Q: What surface does the binder cover on this target, a histidine kinase from Actinomyces, or possibly one domain of it?
The target sequence is MGLILRQPDPNPESGPAASVPADPAVPTPLTRERVIALFKERGWRYFIDSEGDLGGIWDDATFYFFFHGEMKEIFWIHAKYPGTVDTSRLGVVREVLEDSHRRRPWPMAHYRIDDDGDIRIYAERAVDYEHGVTDDQLALHVYSAIASATGLFSRLDEALGR
The starting binder, a 66-residue minibinder, is MEIYFFFKNLGFSRRFLENFQEQLRIFLKALRYFKKNKPGVSRKFRRFIRVLPYPYYELYEIYKKQ

Here is the predicted structure of the unmutated complex.
């Protein structure tokens, strides 16, 4: 195993005497850096694409994590079903999405017909963190958004015979 | 809450309907900000935000048939 020897920087500054460690139970503003830190902590791979958007791949589905609003307080998780579905199967797609909405609070799902005439399916979850978020709440939100979207996509695969 | 109980009796969970109302509120807030500051919004997100969430069409069609 290769070892990288590190030496501490010799310049530690004294912190302010009035500094108090952050209380993990106190909500703080949402930031993109906190979401990336969560991904690193969990060992989840992620990317920043050419448009500067944060994303990742779970169960072959591409996810994007948007930060919107005047203070970037709106956290919008958007998932794309991997691949397309032929329009002859539109009834199956509609039935799966409608059943999910009747039985489950998440995700919010929809479909579109793309320029090639094929069906594309999307799943979303958005939260307004106007009043901040704790690390535990953020982790739960991200995990539940990914799990509910991948769960829907798995049920869609099953209904389509995939 | 009459509309709420109407959809509940058709099999929509209370949690879904409450979350859906919150999703609409967030969508409208996001749309208002987008109209105010288009250059500050992710290009990819702009493409997604223009669409009324599909479950509203679903719920509207069901309610309209009554």
């Amino acid at each position: 195993m290769g070892l990288i020897l590190r030496q501490p920087d010799p310049n530690p500054e004294s912190g302010p005497a009035a500094s108090v460690p952050a209380d993990p139970a106190v909500p703080t503003p949402l930031t993109r850096e906190r979401v990336i830190a969560l991904f690193k902590e969990r060992g989840w791979r992620y990317f920043i694409d050419s448009e500067g958007d944060l994303g990742g791949i779970w169960d072959d589905a591409t996810f994007y994590f948007f930060f919107h609003g005047e203070m970037k307080e709106i956290f919008w998780i958007h998932a794309k079903y991997p691949g397309t579905v032929d329009t002859s199967r539109l009834g199956v797609v509609r039935e799966v999405l409608e059943d999910s909405h009747r039985r489950r609070p998440w995700p919010m799902a929809h479909y579109r017909i793309d320029d090639d005439g094929d069906i594309r399916i999307y799943a979303e979850r958005a939260v307004d963190y106007e009043h901040g978020v704790t690390d535990d709440q953020l982790a739960l939100h991200v995990y539940s958004a990914i799990a509910s979207a991948t769960g829907l996509f798995s049920r869609l695969d099953e209904a389509l015979g995939r | 809450m009459e509309i709420y109980f109407f959809f509940k009796n058709l099999g929509f969970s209370r949690r879904f309907l409450e979350n859906f109302q919150e999703q609409l509120r967030i969508f409208l807030k996001a749309l208002r900000y987008f109209k105010k500051n288009k250059p500050g919004v992710s290009r990819k997100f702009r493409r997604f935000i223009r669409v009324l969430p599909y479950p509203y069409y679903e719920l509207y069609e069901i309610y309209k048939k009554q």

A: Its two helices lie across a sheet rich in aromatic side chains, including the target's Phe66, His68, Trp76 and His110. Acidic patches flank the sheet, and a target helix bearing His101 and Arg102 borders it. All structures and changes in binding described here come from computation, with nothing measured.

Q: What does N37K do to the binder?

A: Asn37, in the first helix, has no lasting contact with the target. Predicted binding is reduced, so the starting design remains the current lead. Lysine makes no contact either, leaving the loss unexplained.

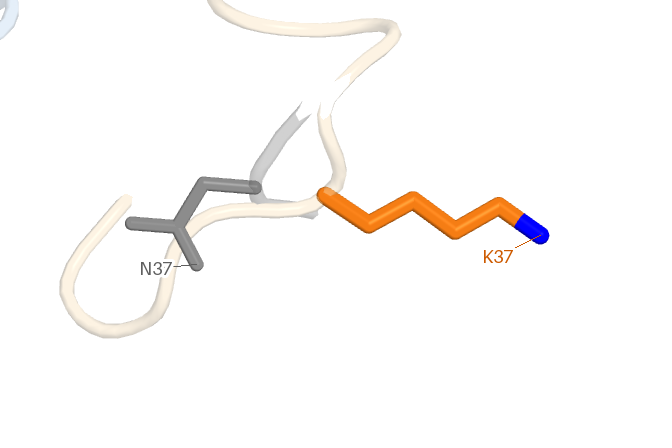
N37K, with no target residue near enough to draw; close-ups show the old side chain in gray, the new in orange and target residues in blue. Here and below, any dashes link polar atoms that lie close in one sampled model; the description keeps to bonds found in a majority of the models.

Q: And F45L, in the second helix?

A: Phe45 rests against the target's Phe66, His68 and Trp76. Predicted binding is essentially unchanged, and the lead stays. Leucine reaches the same residues, suggesting that an aromatic ring is not essential here.

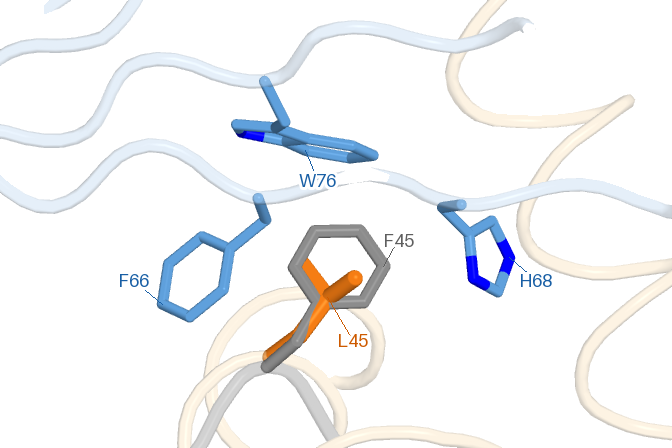
F45L beside the target's Phe66, His68 and Trp76.

Q: What about K36M/V41A/K44Q?

A: Lys36 pairs with the target's Glu70, and Val41 touches its His68. Lys44 forms salt bridges with its Asp49, Glu51 and Asp53 while lying along Tyr64 and Phe66. The mutant brings a large predicted loss and is dropped. Met36 and Ala41 lose contact, Gln44 only grazes Asp53, and the binder moves. Removing positive charge from an acidic surface is a likely cause, though the substitutions cannot be separated.

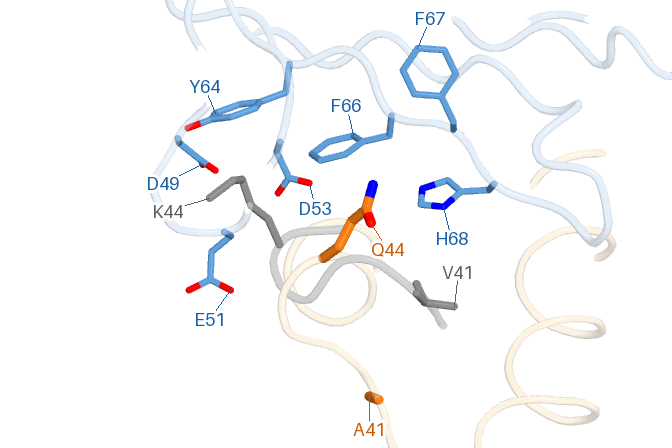
K44Q and V41A near the target's Asp49, Glu51, Asp53, Tyr64, Phe66 and His68.

Q: How does F34Y/K44Y/V51E fare?

A: Phe34 skims the target's His68 and Val51 its Arg112, while Lys44 holds the acidic cluster. The combination is computed to be unfavorable and is set aside. The binder repositions, with Tyr34 hydrogen bonding to His68, Glu51 brushing the target's Tyr111 and Tyr44 out of contact. The new hydrogen bond may not make up for the missing salt bridges.

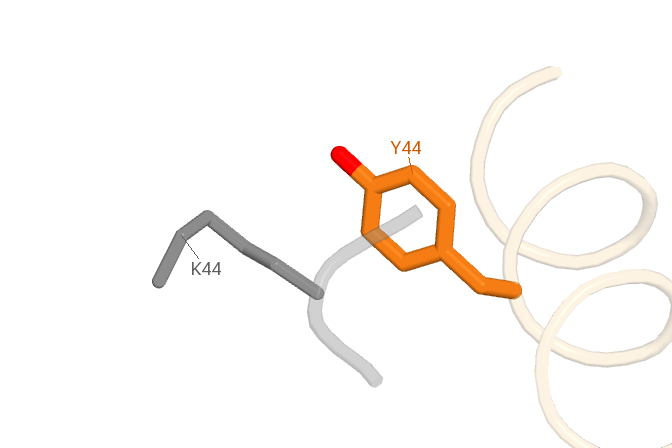
K44Y, with the old binder laid onto the new pose and no target residue near enough to draw.

Q: What happens with F12Y/N37K/R50E?

A: Phe12, in the binder's opening loop, lies against the target's His101 and Arg102; Asn37 and Arg50 have no regular partners. Predicted binding is improved, and this mutant becomes the current lead. Tyr12 keeps the same neighbors, while Lys37 and Glu50 stay off the target. The contacts do not explain the gain, and N37K alone was a predicted loss.

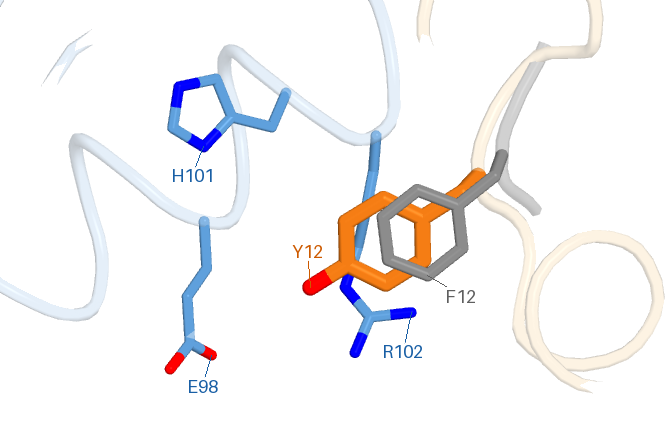
F12Y beside the target's Glu98, His101 and Arg102.

Q: What does reversing a charge with E58R do?

A: Glu58, in the second helix, hydrogen bonds to the target's His101 but sits near the like charge of its Glu98. The substitution is predicted to be tolerated, without displacing the lead. Arginine merely brushes Glu98 and forms no salt bridge. Relief from repulsion may be offset by losing the hydrogen bond.

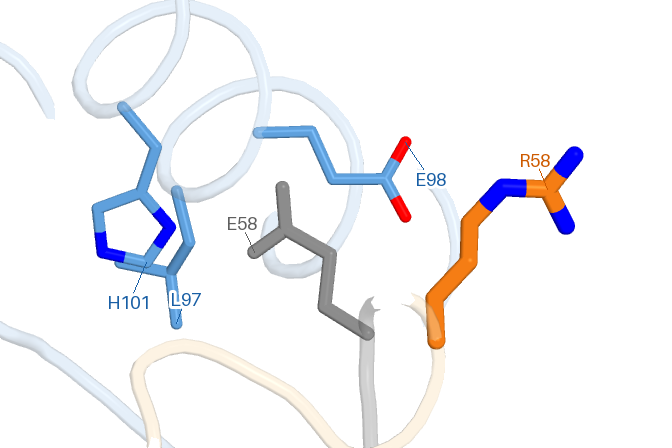
E58R near the target's Leu97, Glu98 and His101.

Q: And F48I/P55L?

A: Both sit in the second helix, where Phe48 now touches the target's His78 and Pro55 its His101. The pair is predicted to boost binding and is carried forward. Ile48 nestles against the target's Phe66, Trp76 and His78, Leu55 meets its His110, and the binder's Leu52 gains contact with Trp76. Aliphatic side chains may fit this aromatic sheet more closely, and replacing proline may steady the helix, but neither substitution is tested alone.

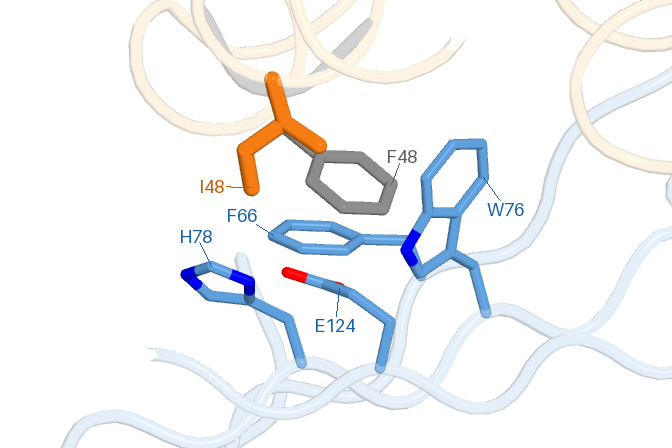
F48I among the target's Phe66, Trp76, His78 and Glu124.

Q: What follows from removing a hydroxyl with Y33F?

A: Tyr33, in the first helix, covers the target's His68, Gly69 and Glu70. Predicted binding is sharply reduced, so tyrosine stays. Phenylalanine covers the same residues, but the binder settles differently, its Phe20 leaving the target's Met108 and its Phe27 leaving Ala126. The local contacts do not account for so large an effect.

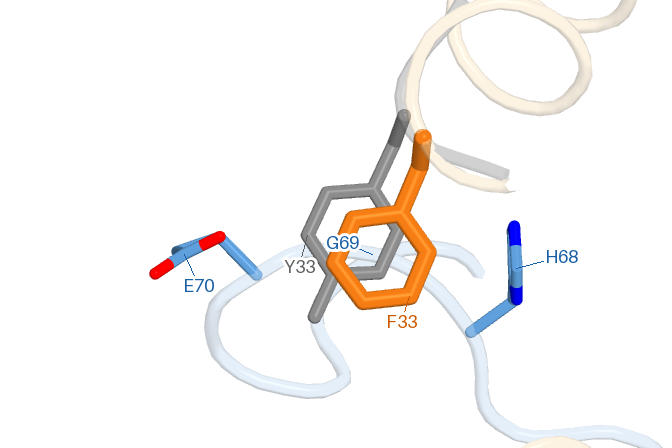
Y33F against the target's His68, Gly69 and Glu70.

Q: What about F45I/L52K/Y63F?

A: Phe45 sits in its aromatic cluster, Leu52 contacts the target's Trp76, His110 and Glu124, and Tyr63 hydrogen bonds to its His101. This mutant is predicted to be very damaging and is discarded. Ile45 keeps Phe66 and His68 but misses Trp76, while Lys52 and Phe63 lose contact. Uncovering Trp76 probably contributes, although the lost hydrogen bond could matter too.

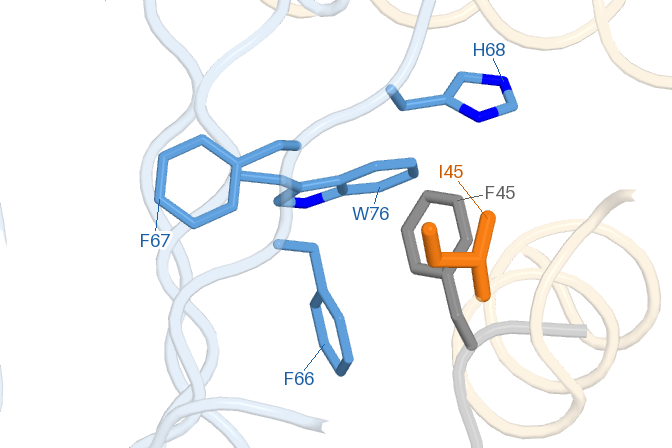
F45I near the target's Phe66, Phe67, His68 and Trp76.

Q: How does S13R/K35L compare with the lead?

A: Ser13, in the opening loop, lightly touches the target's Arg102, and Lys35, in the first helix, has no partner. The result is a predicted loss, and neither is kept. Neither new side chain engages the target, and the binder's Phe16 slips off the target's Pro105. Arginine may be unwelcome near another arginine, but the cause is uncertain.

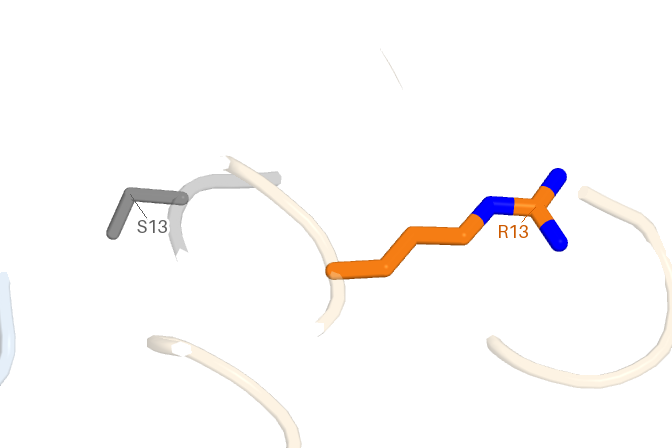
S13R, with the old binder laid onto the new pose and no target residue near enough to draw.

Q: What does K44I do on its own?

A: Lys44, early in the second helix, bridges to the target's Asp49, Glu51 and Asp53 and leans on its Tyr64. The substitution is predicted to diminish binding greatly, so lysine stays. Isoleucine touches only the target's Phe66, the binder shifts, and its Ser42 loses a hydrogen bond to Asp53. Together with the glutamine and tyrosine mutants, this suggests that a positive charge here anchors the binder.

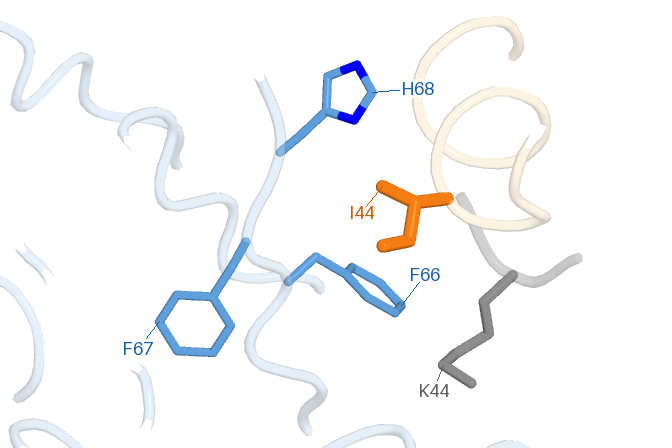
K44I near the target's Phe66, Phe67 and His68, with the old binder laid onto the new pose.

Q: And F20L?

A: Phe20, in the first helix, rests on the target's Met108. The substitution is computed to be favorable, giving a new lead. Leucine keeps that contact, and others appear: the binder's Ile3 meets the target's Arg112, its Phe5 meets His110, and its Tyr56 hydrogen bonds to His110. The smaller side chain may give the binder's N-terminal segment room to settle on the sheet.

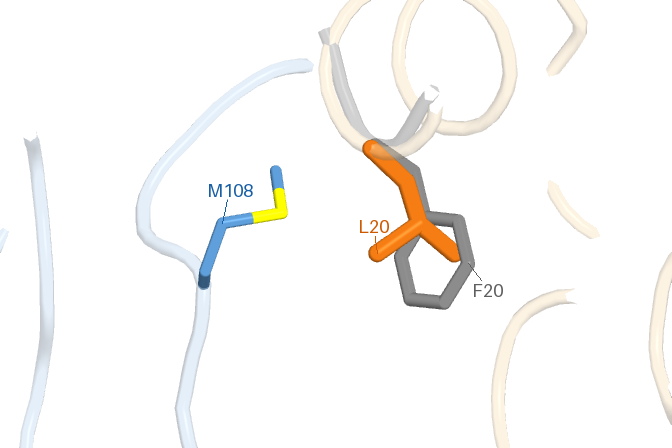
F20L against the target's Met108.

Q: What comes of I3V/R25E/I49L?

A: Ile3 touches the target's Arg112, Arg25 pairs with its Asp128, and Ile49 contacts its Trp76. Predicted binding is about the same, and the lead stands. Val3 and Glu25 disengage, while Leu49 only skims His68 and Trp76. The lost contacts seem dispensable, perhaps because the binder's Lys29 also pairs with Asp128.

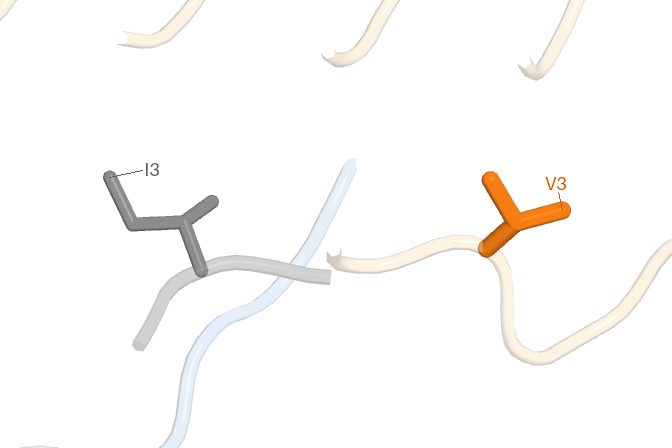
I3V, with the old binder laid onto the new pose and no target residue near enough to draw.

Q: What about F45L/L52P?

A: Phe45 and Leu52 both touch the target's Trp76, the first also reaching Phe66 and His68, the second His110 and Glu124. The pair is predicted to diminish binding and is left behind. Leu45 retains only Phe66, and Pro52 loses contact. Since F45L was tolerated in the starting design, suspicion falls on proline, which can distort a helix and, like lysine, fails to replace Leu52's contacts.

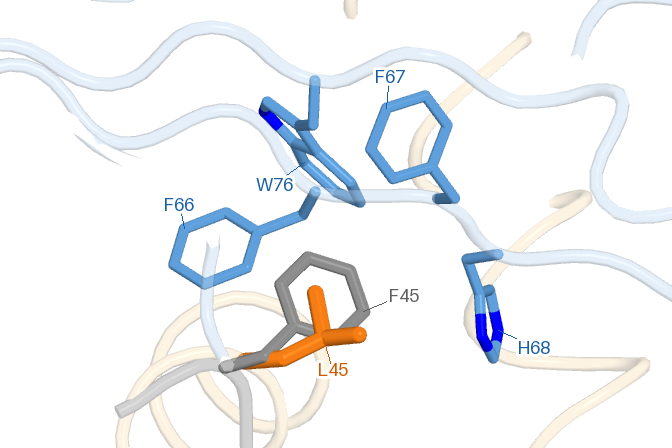
F45L near the target's Phe66, Phe67, His68 and Trp76.

Q: And I49L by itself?

A: Ile49, in the second helix, lies against the target's Trp76. There is no clear predicted change, so isoleucine stays. Leucine makes only glancing contact with His68 and Trp76, suggesting that a snug fit matters little here.

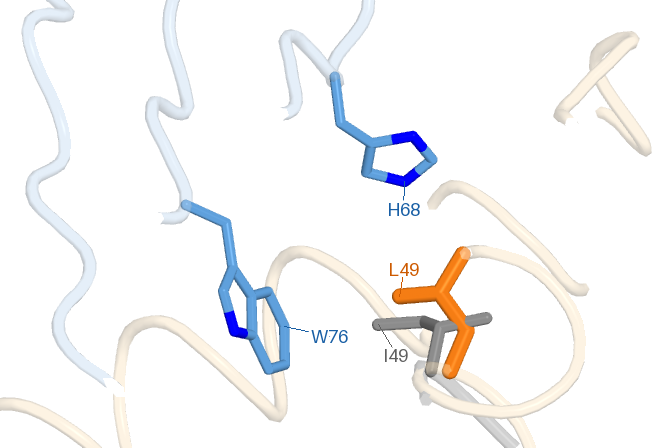
I49L beside the target's His68 and Trp76.

Q: What does F34A/K38P do?

A: Phe34 just reaches the target's His68, and Lys38, in the loop between the helices, has no partner. A large predicted loss rules the pair out. Little changes locally, with Ala34 still skimming His68 and Pro38 unengaged, but the binder's distant Ile3, Phe5 and Phe7 lose their target contacts. Removing a bulky ring or constraining the loop may disturb the binder's own fold.

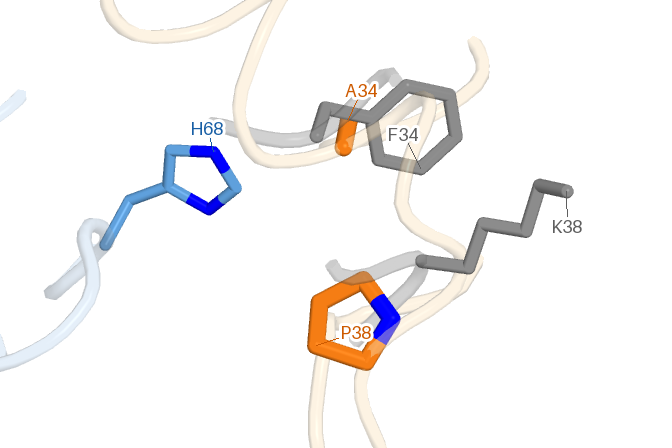
F34A and K38P, with the target's His68.

Q: How does Y33F behave in the current lead?

A: Tyr33 still covers the target's His68, Gly69 and Glu70. This time predicted binding is unchanged, and the lead is retained. Phenylalanine keeps those contacts without moving the binder. The earlier loss therefore seems to depend on the surrounding design, rather than on a fixed need for the hydroxyl.

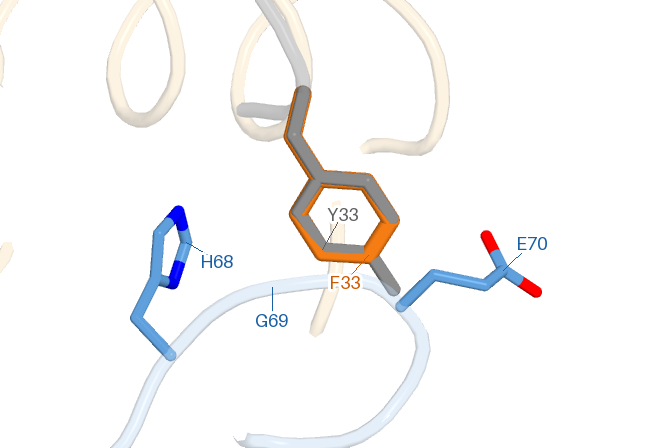
Y33F beside the target's His68, Gly69 and Glu70.

Q: Which design is best overall, and what does this target want?

A: The best carries F12Y/F20L/N37K/F48I/R50E/P55L. Its predicted binding is greatly improved over the start, with a confidently modelled interface.
Its sequence is MEIYFFFKNLGYSRRFLENLQEQLRIFLKALRYFKKKKPGVSRKFRRIIEVLPYLYYELYEIYKKQ

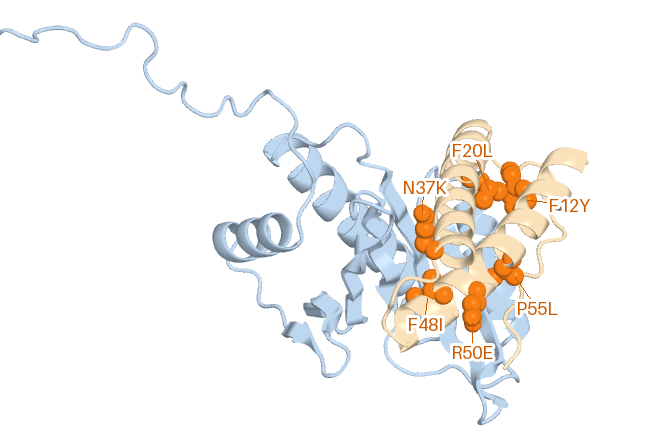
The final complex, with the target in pale blue, the binder in pale orange and side chains that differ from the start as orange spheres.

The predictions favor lysine at binder position 44, facing the target's Asp49, Glu51 and Asp53. They favor hydrophobic coverage of the sheet around its Trp76, with phenylalanine or possibly leucine at 45 and leucine at 52, and isoleucine at 48 with leucine at 55 as a pair. At 20, leucine is preferred to phenylalanine against the target's Met108. Tyrosine is the safer ring at 33, while 25, 49 and 58 appear more forgiving.

The binder's Phe16, Gln23, Ile26, Phe27 and Lys29 also line the modelled interface, though no mutant tests them. The predictions argue against an uncharged residue at 44 and, less directly, against lysine or proline at 52 and combining alanine at 34 with proline at 38.